Designing a nanobody against a Bacillus RNA polymerase

The target is RNA polymerase from the Bacillus cereus group, possibly just one domain of the enzyme.

Target sequence: MRNVEELKGKSIEELNMPKGTIMLLQQNNVHTLYDLLQKTEDDFMQMVGVPQRRDTEGVHIVKRYFGRKELHLTLLEIEKYKVEYNIQ

The starting nanobody has 125 residues: QVQLVESGGGSVQAGGSLRLSCAASGSISSIRKMGWFRQAPGKEREGVAALLKRYGLTYYADSVKGRFTVSLDNAKNTVYLQMNSLKPEDTALYYCAASGSRNSLLIRPSDVDYWGQGTQVTVSA

Co-folded model of the target and the binder:
Amino acid sequence: MRNVEELKGKSIEELNMPKGTIMLLQQNNVHTLYDLLQKTEDDFMQMVGVPQRRDTEGVHIVKRYFGRKELHLTLLEIEKYKVEYNIQ
Amino acid sequence: QVQLVESGGGSVQAGGSLRLSCAASGSISSIRKMGWFRQAPGKEREGVAALLKRYGLTYYADSVKGRFTVSLDNAKNTVYLQMNSLKPEDTALYYCAASGSRNSLLIRPSDVDYWGQGTQVTVSA
Repeated sequence: MRNVEELKGKSIEELNMPKGTIMLLQQNNVHTLYDLLQKTEDDFMQMVGVPQRRDTEGVHIVKRYFGRKELHLTLLEIEKYKVEYNIQ
Repeated sequence: QVQLVESGGGSVQAGGSLRLSCAASGSISSIRKMGWFRQAPGKEREGVAALLKRYGLTYYADSVKGRFTVSLDNAKNTVYLQMNSLKPEDTALYYCAASGSRNSLLIRPSDVDYWGQGTQVTVSA
């Protein structure tokens, strides 16, 4: 039987979302699918990214803000995992 | 805690329009999503359209996209469903639905915390 605790071992890199948005989530301490499910719409819309110039291949700009498109995609992904894991 | 009251149902010929209303009252600060489901005889209740109140995100079933519009009057806590270009297959009992969920879409009946009584829409050929 699947349950929500299994999501603590699953990285948000499994999400079908742009890498810049995944990195923004990671900068805001969302690392697992379990972490994702604990966040609210308001939490997401308040997230702010910090520009990064640390990768070895050049400047990569992390998204600075979580917008309505990002929220929509994220809620769709949340719905997918709620169905798969039979979460209310 | 939350009461949902639908109105605006009725009979119309194919190609016509109807506007459904659903007024919310009670503990309405807990409502984050509002929307519409429908159920035709012998079929399962299905999501039609939904709106996330705070951020204005809207959803539509593929079968109604381009024909139906969901909107919200925040001052009246009333959600509307404008139904244009109606077809006989739109005939159903239409339910207002609301949810306090902070991270789900109002797509599945299991997402719904509060239901209205339903209002009948009948579209004749």

The site is mostly helical. It includes the target's acidic E41, D42 and E79, nonpolar M45, L71, L75 and L76, and nearby R68, H72 and K82, with K39, T40 and Q88 in loops. Numbering runs sequentially along each chain rather than by an antibody scheme.

All structures and outcomes here are computer predictions, with nothing measured in a lab. Each step mutates the nanobody and is compared with the baseline, the best design so far.

1. Q: What happens with L52N and Y55K in CDR2? A: The modelled interaction gets weaker. In the baseline, L52 packs against the target's E41, while Y55 rests on E41, M45 and L71 and hydrogen-bonds to D42. The variant cannot be placed reliably. Both replacements are more polar and may sacrifice packing, but their effects cannot be separated.

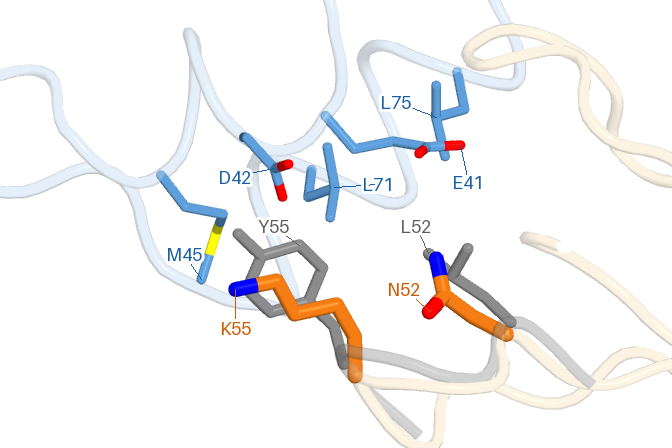
Y55K and L52N laid onto the earlier pose near target E41, D42, M45 and L71, with old side chains gray, new ones orange and target residues blue. Each close-up shows one of several predicted models, with close polar atoms joined by dashes; the description keeps to bonds found in a majority of the models.

2. Q: How does Y55H fare alongside S104N in CDR3? A: The pair weakens the modelled interaction. Histidine keeps a ring but may be too short to span the target's D42 and L71. S104 only grazes the target, and with the variant's position uncertain, neither mutation can be singled out.

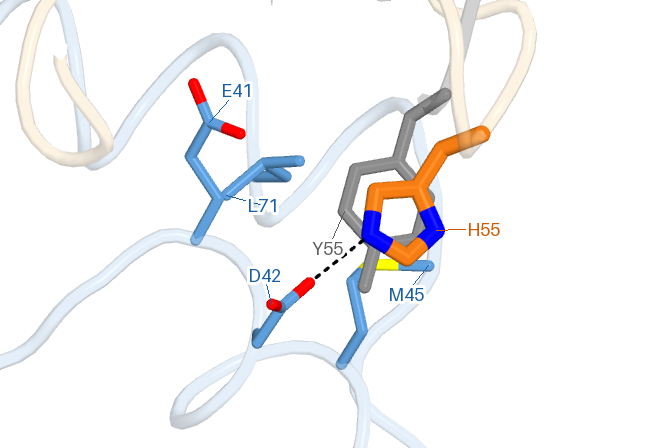
Y55H with target E41, D42, M45 and L71.

3. Q: What does L105I in CDR3 do? A: The modelled interaction gets stronger, and L105I enters the baseline. Like leucine, isoleucine packs against the target's L75 and L76, but it also reaches E79, and the neighbouring S104 gains a hydrogen bond to target K82. Branching nearer the backbone may seat the loop better while staying hydrophobic.

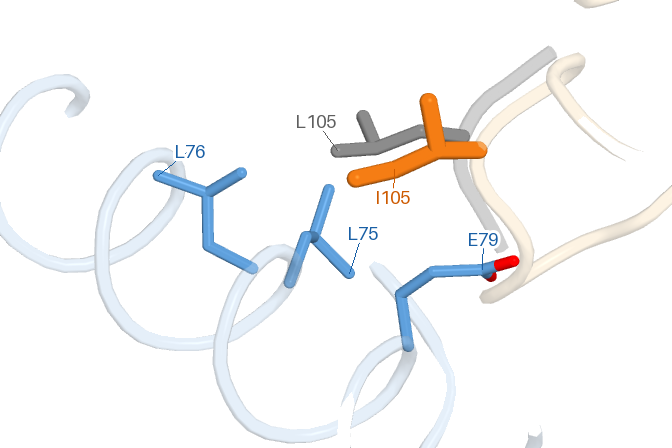
L105I with target L75, L76 and E79.

4. Q: What follows from Y55W with N103A and S110A in CDR3? A: The modelled interaction gets much weaker. Alanine cannot reproduce N103's hydrogen bonds to the target's K82 and L37 and K39 backbone, or S110's to Q88. Tryptophan adds bulk and lacks tyrosine's hydroxyl. No dependable pose emerges, and any of these could contribute.

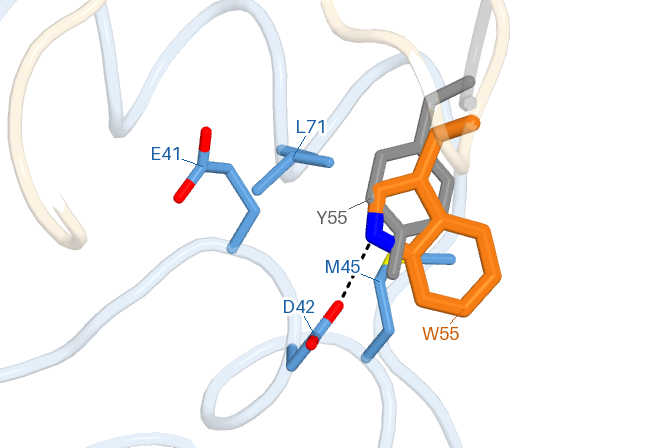
Y55W with target E41, D42, M45 and L71.

5. Q: And Y55M alone? A: This leaves the modelled interaction far weaker. Methionine could suit the target's M45 and L71, but offers neither a flat ring nor a hydroxyl for D42, and the pose becomes uncertain. Hydrophobicity alone seems insufficient here.

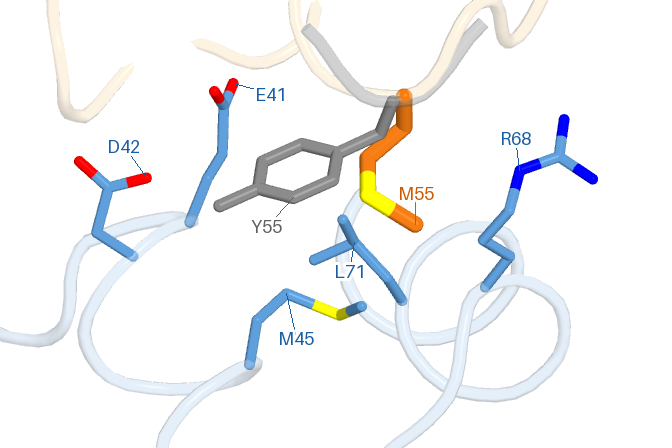
Y55M laid onto the earlier pose, with target E41, D42, M45, R68 and L71.

6. Q: What is the effect of R54E in CDR2? A: The modelled interaction weakens sharply. R54 forms a salt bridge with the target's D42, whereas the variant has no trustworthy placement. Reversing the charge probably turns attraction into repulsion.

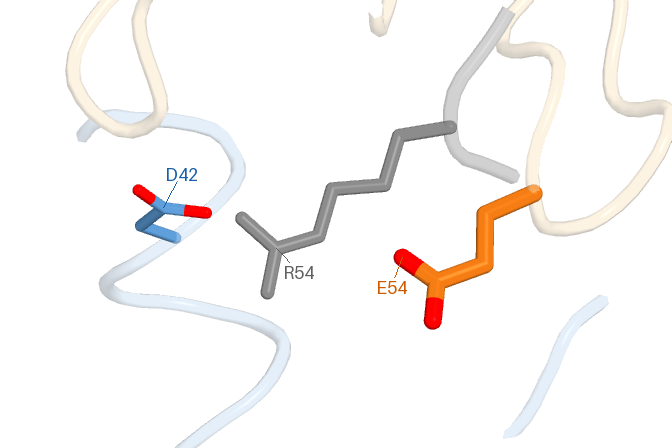
R54E with target D42.

7. Q: What about R32E in CDR1 with I107Y in CDR3? A: Together they make the modelled interaction much weaker. R32 forms salt bridges with the target's E41 and D42, while I107 just brushes E79. The new pose is unresolved. Another acid beside two acids is a plausible cause, though the bulky tyrosine may also matter.

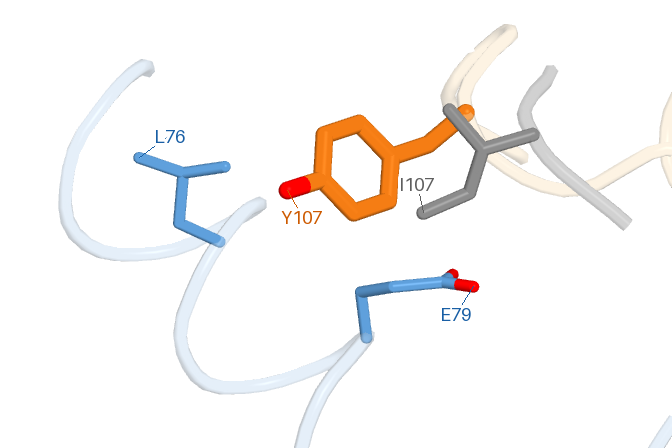
I107Y with target L76 and E79.

8. Q: How does R32Y do by itself? A: The modelled interaction gets weaker. Arginine's salt bridges to the target's E41 and D42 disappear, and tyrosine finds no lasting contact. This suggests that the positive charge is useful in itself.

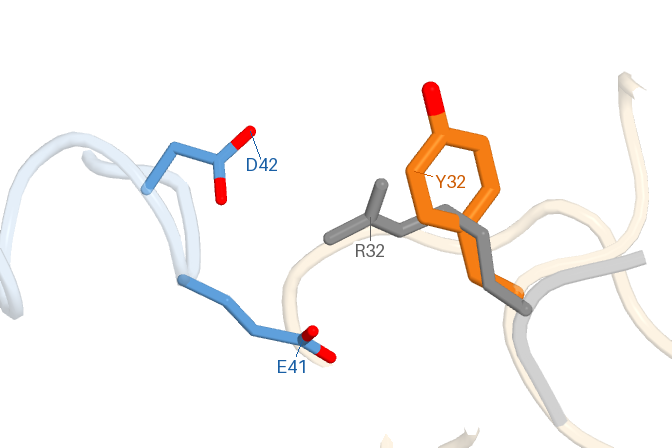
R32Y with target E41 and D42.

9. Q: What does Y59F in CDR2 bring? A: A stronger modelled interaction results, so Y59F is kept. Tyrosine packs against the target's H72 and L76, and phenylalanine adds L75. The binder's T58 gains a backbone hydrogen bond to H72, although S104 loses its bond to K82. Dropping the hydroxyl plausibly suits this leucine-rich surface.

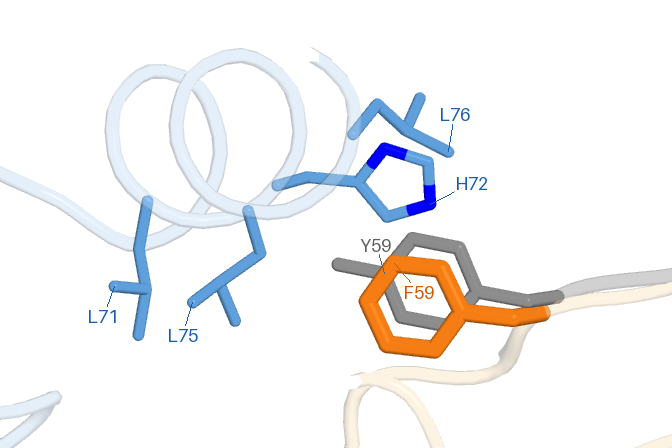
Y59F with target L71, H72, L75 and L76.

10. Q: How do K53I in CDR2 and N103T fare? A: The modelled interaction strengthens, and both join the baseline. Position 53 has no consistent target contact before or after. T103 gives up asparagine's hydrogen bonds to the target's L37, K39 and K82 and packs against T40 instead. The contacts do not clearly explain the gain or assign it to either mutation.

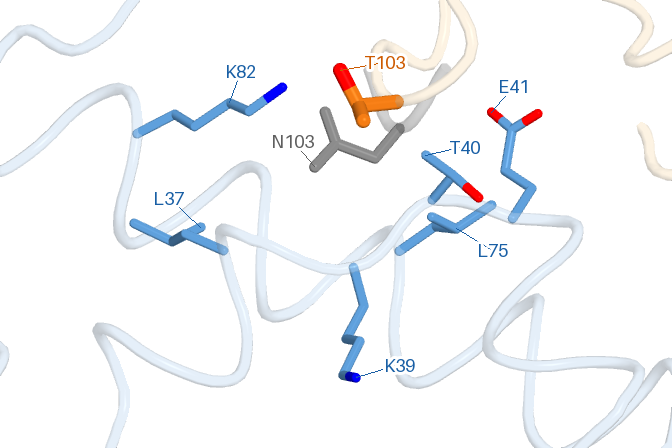
N103T with target L37, K39, T40, E41, L75 and K82.

11. Q: What happens with F59L and S104T? A: The modelled interaction becomes far weaker. F59 covers the target's H72, L75 and L76, while S104 lies at the fringe of E41 and K82. The variant cannot be positioned with confidence. Leucine may cover too little, or threonine's branch may disturb CDR3.

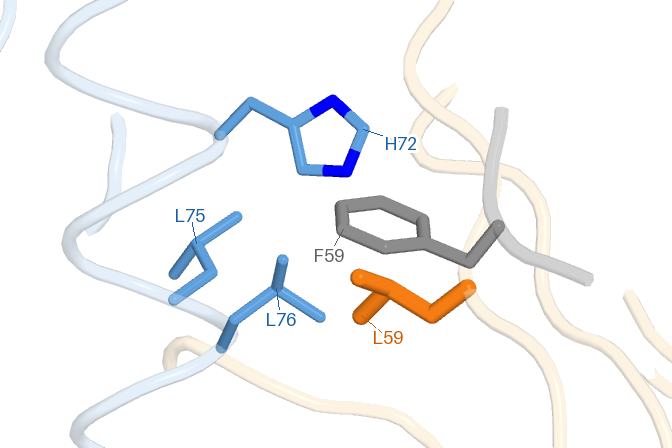
F59L with target H72, L75 and L76.

12. Q: What comes of S110L? A: The modelled interaction is about unchanged, and the baseline keeps serine. Its hydrogen bond to the target's Q88 gives way to a glancing leucine contact. That bond, at the very end of the target chain, apparently contributes little.

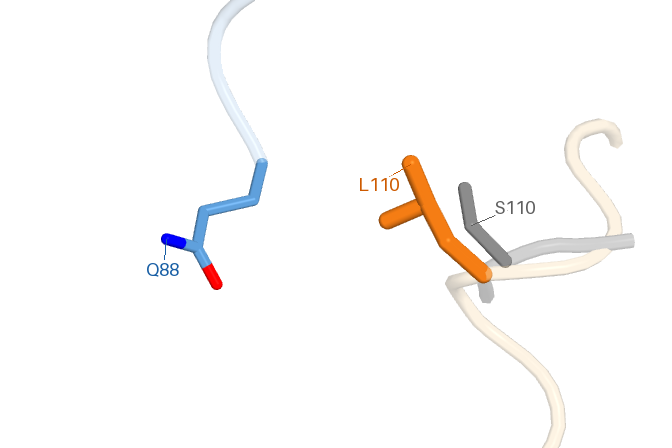
S110L with target Q88.

13. Q: What do R54K and G56S in CDR2 do together with I107L? A: The modelled interaction gets stronger, and all three are carried forward. Lysine preserves the salt bridge to the target's D42. Where G56 hardly meets target R68, S56 makes a backbone hydrogen bond to it, perhaps because serine steadies the loop. L107 loses the packing that I107 has on E79 in this baseline. No mutation can be credited individually.

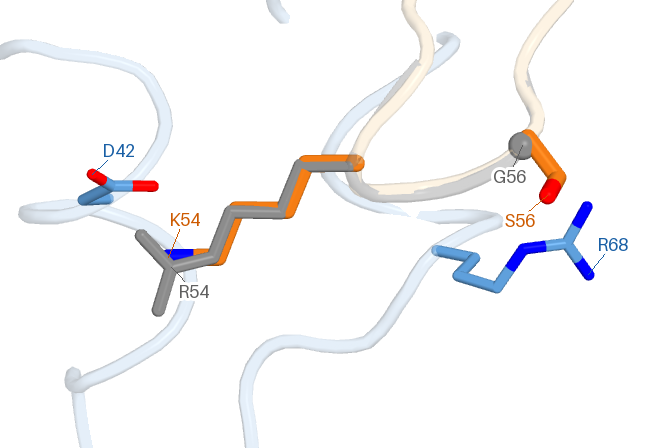
R54K and G56S with target D42 and R68.

14. Q: What is the result of T58H in CDR2? A: The modelled interaction gets much weaker. T58 has a backbone hydrogen bond to the target's H72, and the variant has no reliable pose. Histidine has the same backbone atoms, so contacts alone do not explain this; the local shape may depend on threonine.

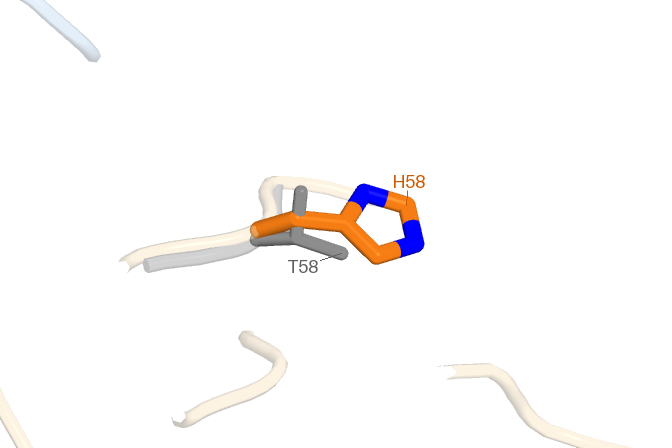
Close-up of T58H, with no target residue near enough to be drawn.

15. Q: How does L52N fare with the reversions F59Y and T103N? A: A far weaker modelled interaction results. In the baseline, L52 packs on the target's E41, F59 on H72, L75 and L76, and T103 on T40. All three become more polar, and the pose is left in doubt. L52N also features in step 1, but is never tested alone.

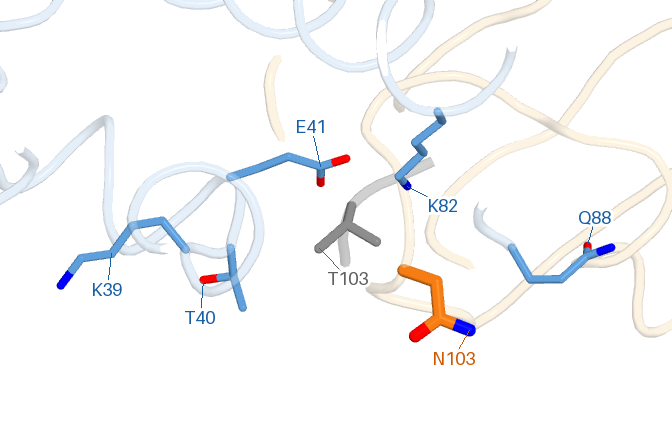
T103N laid onto the earlier pose, with target K39, T40, E41, K82 and Q88.

16. Q: What follows from T103G, S104L and I105F in CDR3? A: The modelled interaction gets weaker. The pose shifts: G103 loses the packing on the target's T40, L104 nestles among residues including L37, F44, L75 and I78, and F105 trades L75 and E79 for L37, I78 and K82. The binder's L106 and L107 gain backbone hydrogen bonds to E79. However, L57 leaves target R68, R102 loses its backbone bond with E41, and R108 loses its salt bridge to E79. The new contacts seemingly fail to repay these losses.

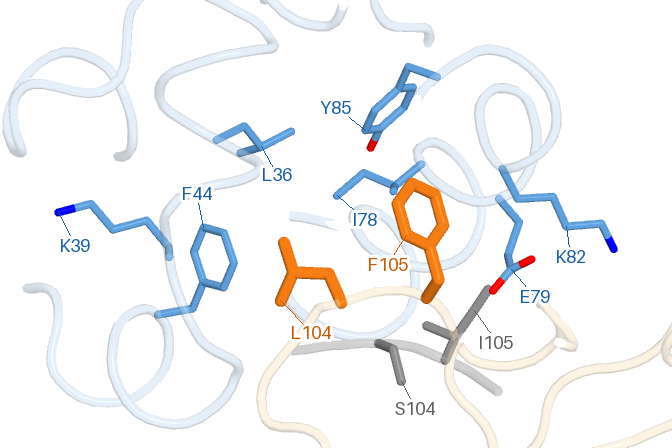
S104L and I105F, with the old binder laid onto the new pose, near target L36, K39, F44, I78, E79 and K82.

The best design comes from step 13 and carries K53I, R54K, G56S, Y59F, N103T, L105I and I107L. Its interface is confidently predicted, and its modelled interaction is far stronger than the starting design's.

Final sequence: QVQLVESGGGSVQAGGSLRLSCAASGSISSIRKMGWFRQAPGKEREGVAALLIKYSLTFYADSVKGRFTVSLDNAKNTVYLQMNSLKPEDTALYYCAASGSRTSILLRPSDVDYWGQGTQVTVSA

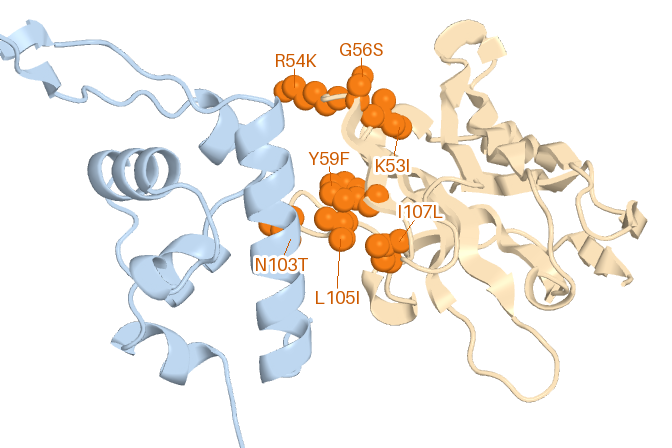
The final complex, with the target pale blue, the binder pale orange and side chains that differ from the start as orange spheres.

Against this target, the predictions favor positive charge at binder positions 32 and 54, facing the target's E41 and D42, with either arginine or lysine serving at 54. The binder's K33, R102 and R108 make further salt bridges, though they are never varied. Tyrosine is favored at 55, combining packing with a hydrogen bond, and phenylalanine at 59 and isoleucine at 105 suit the surface around target L75. The binder's L52 and L57 add packing, and S56 and T58 make backbone hydrogen bonds to target R68 and H72. Position 110 accepts serine or leucine.

The predictions argue against acids facing E41 and D42, against replacing Y55 or putting histidine at 58, and against remodelling positions 103 to 105 in a way that displaces the existing contacts.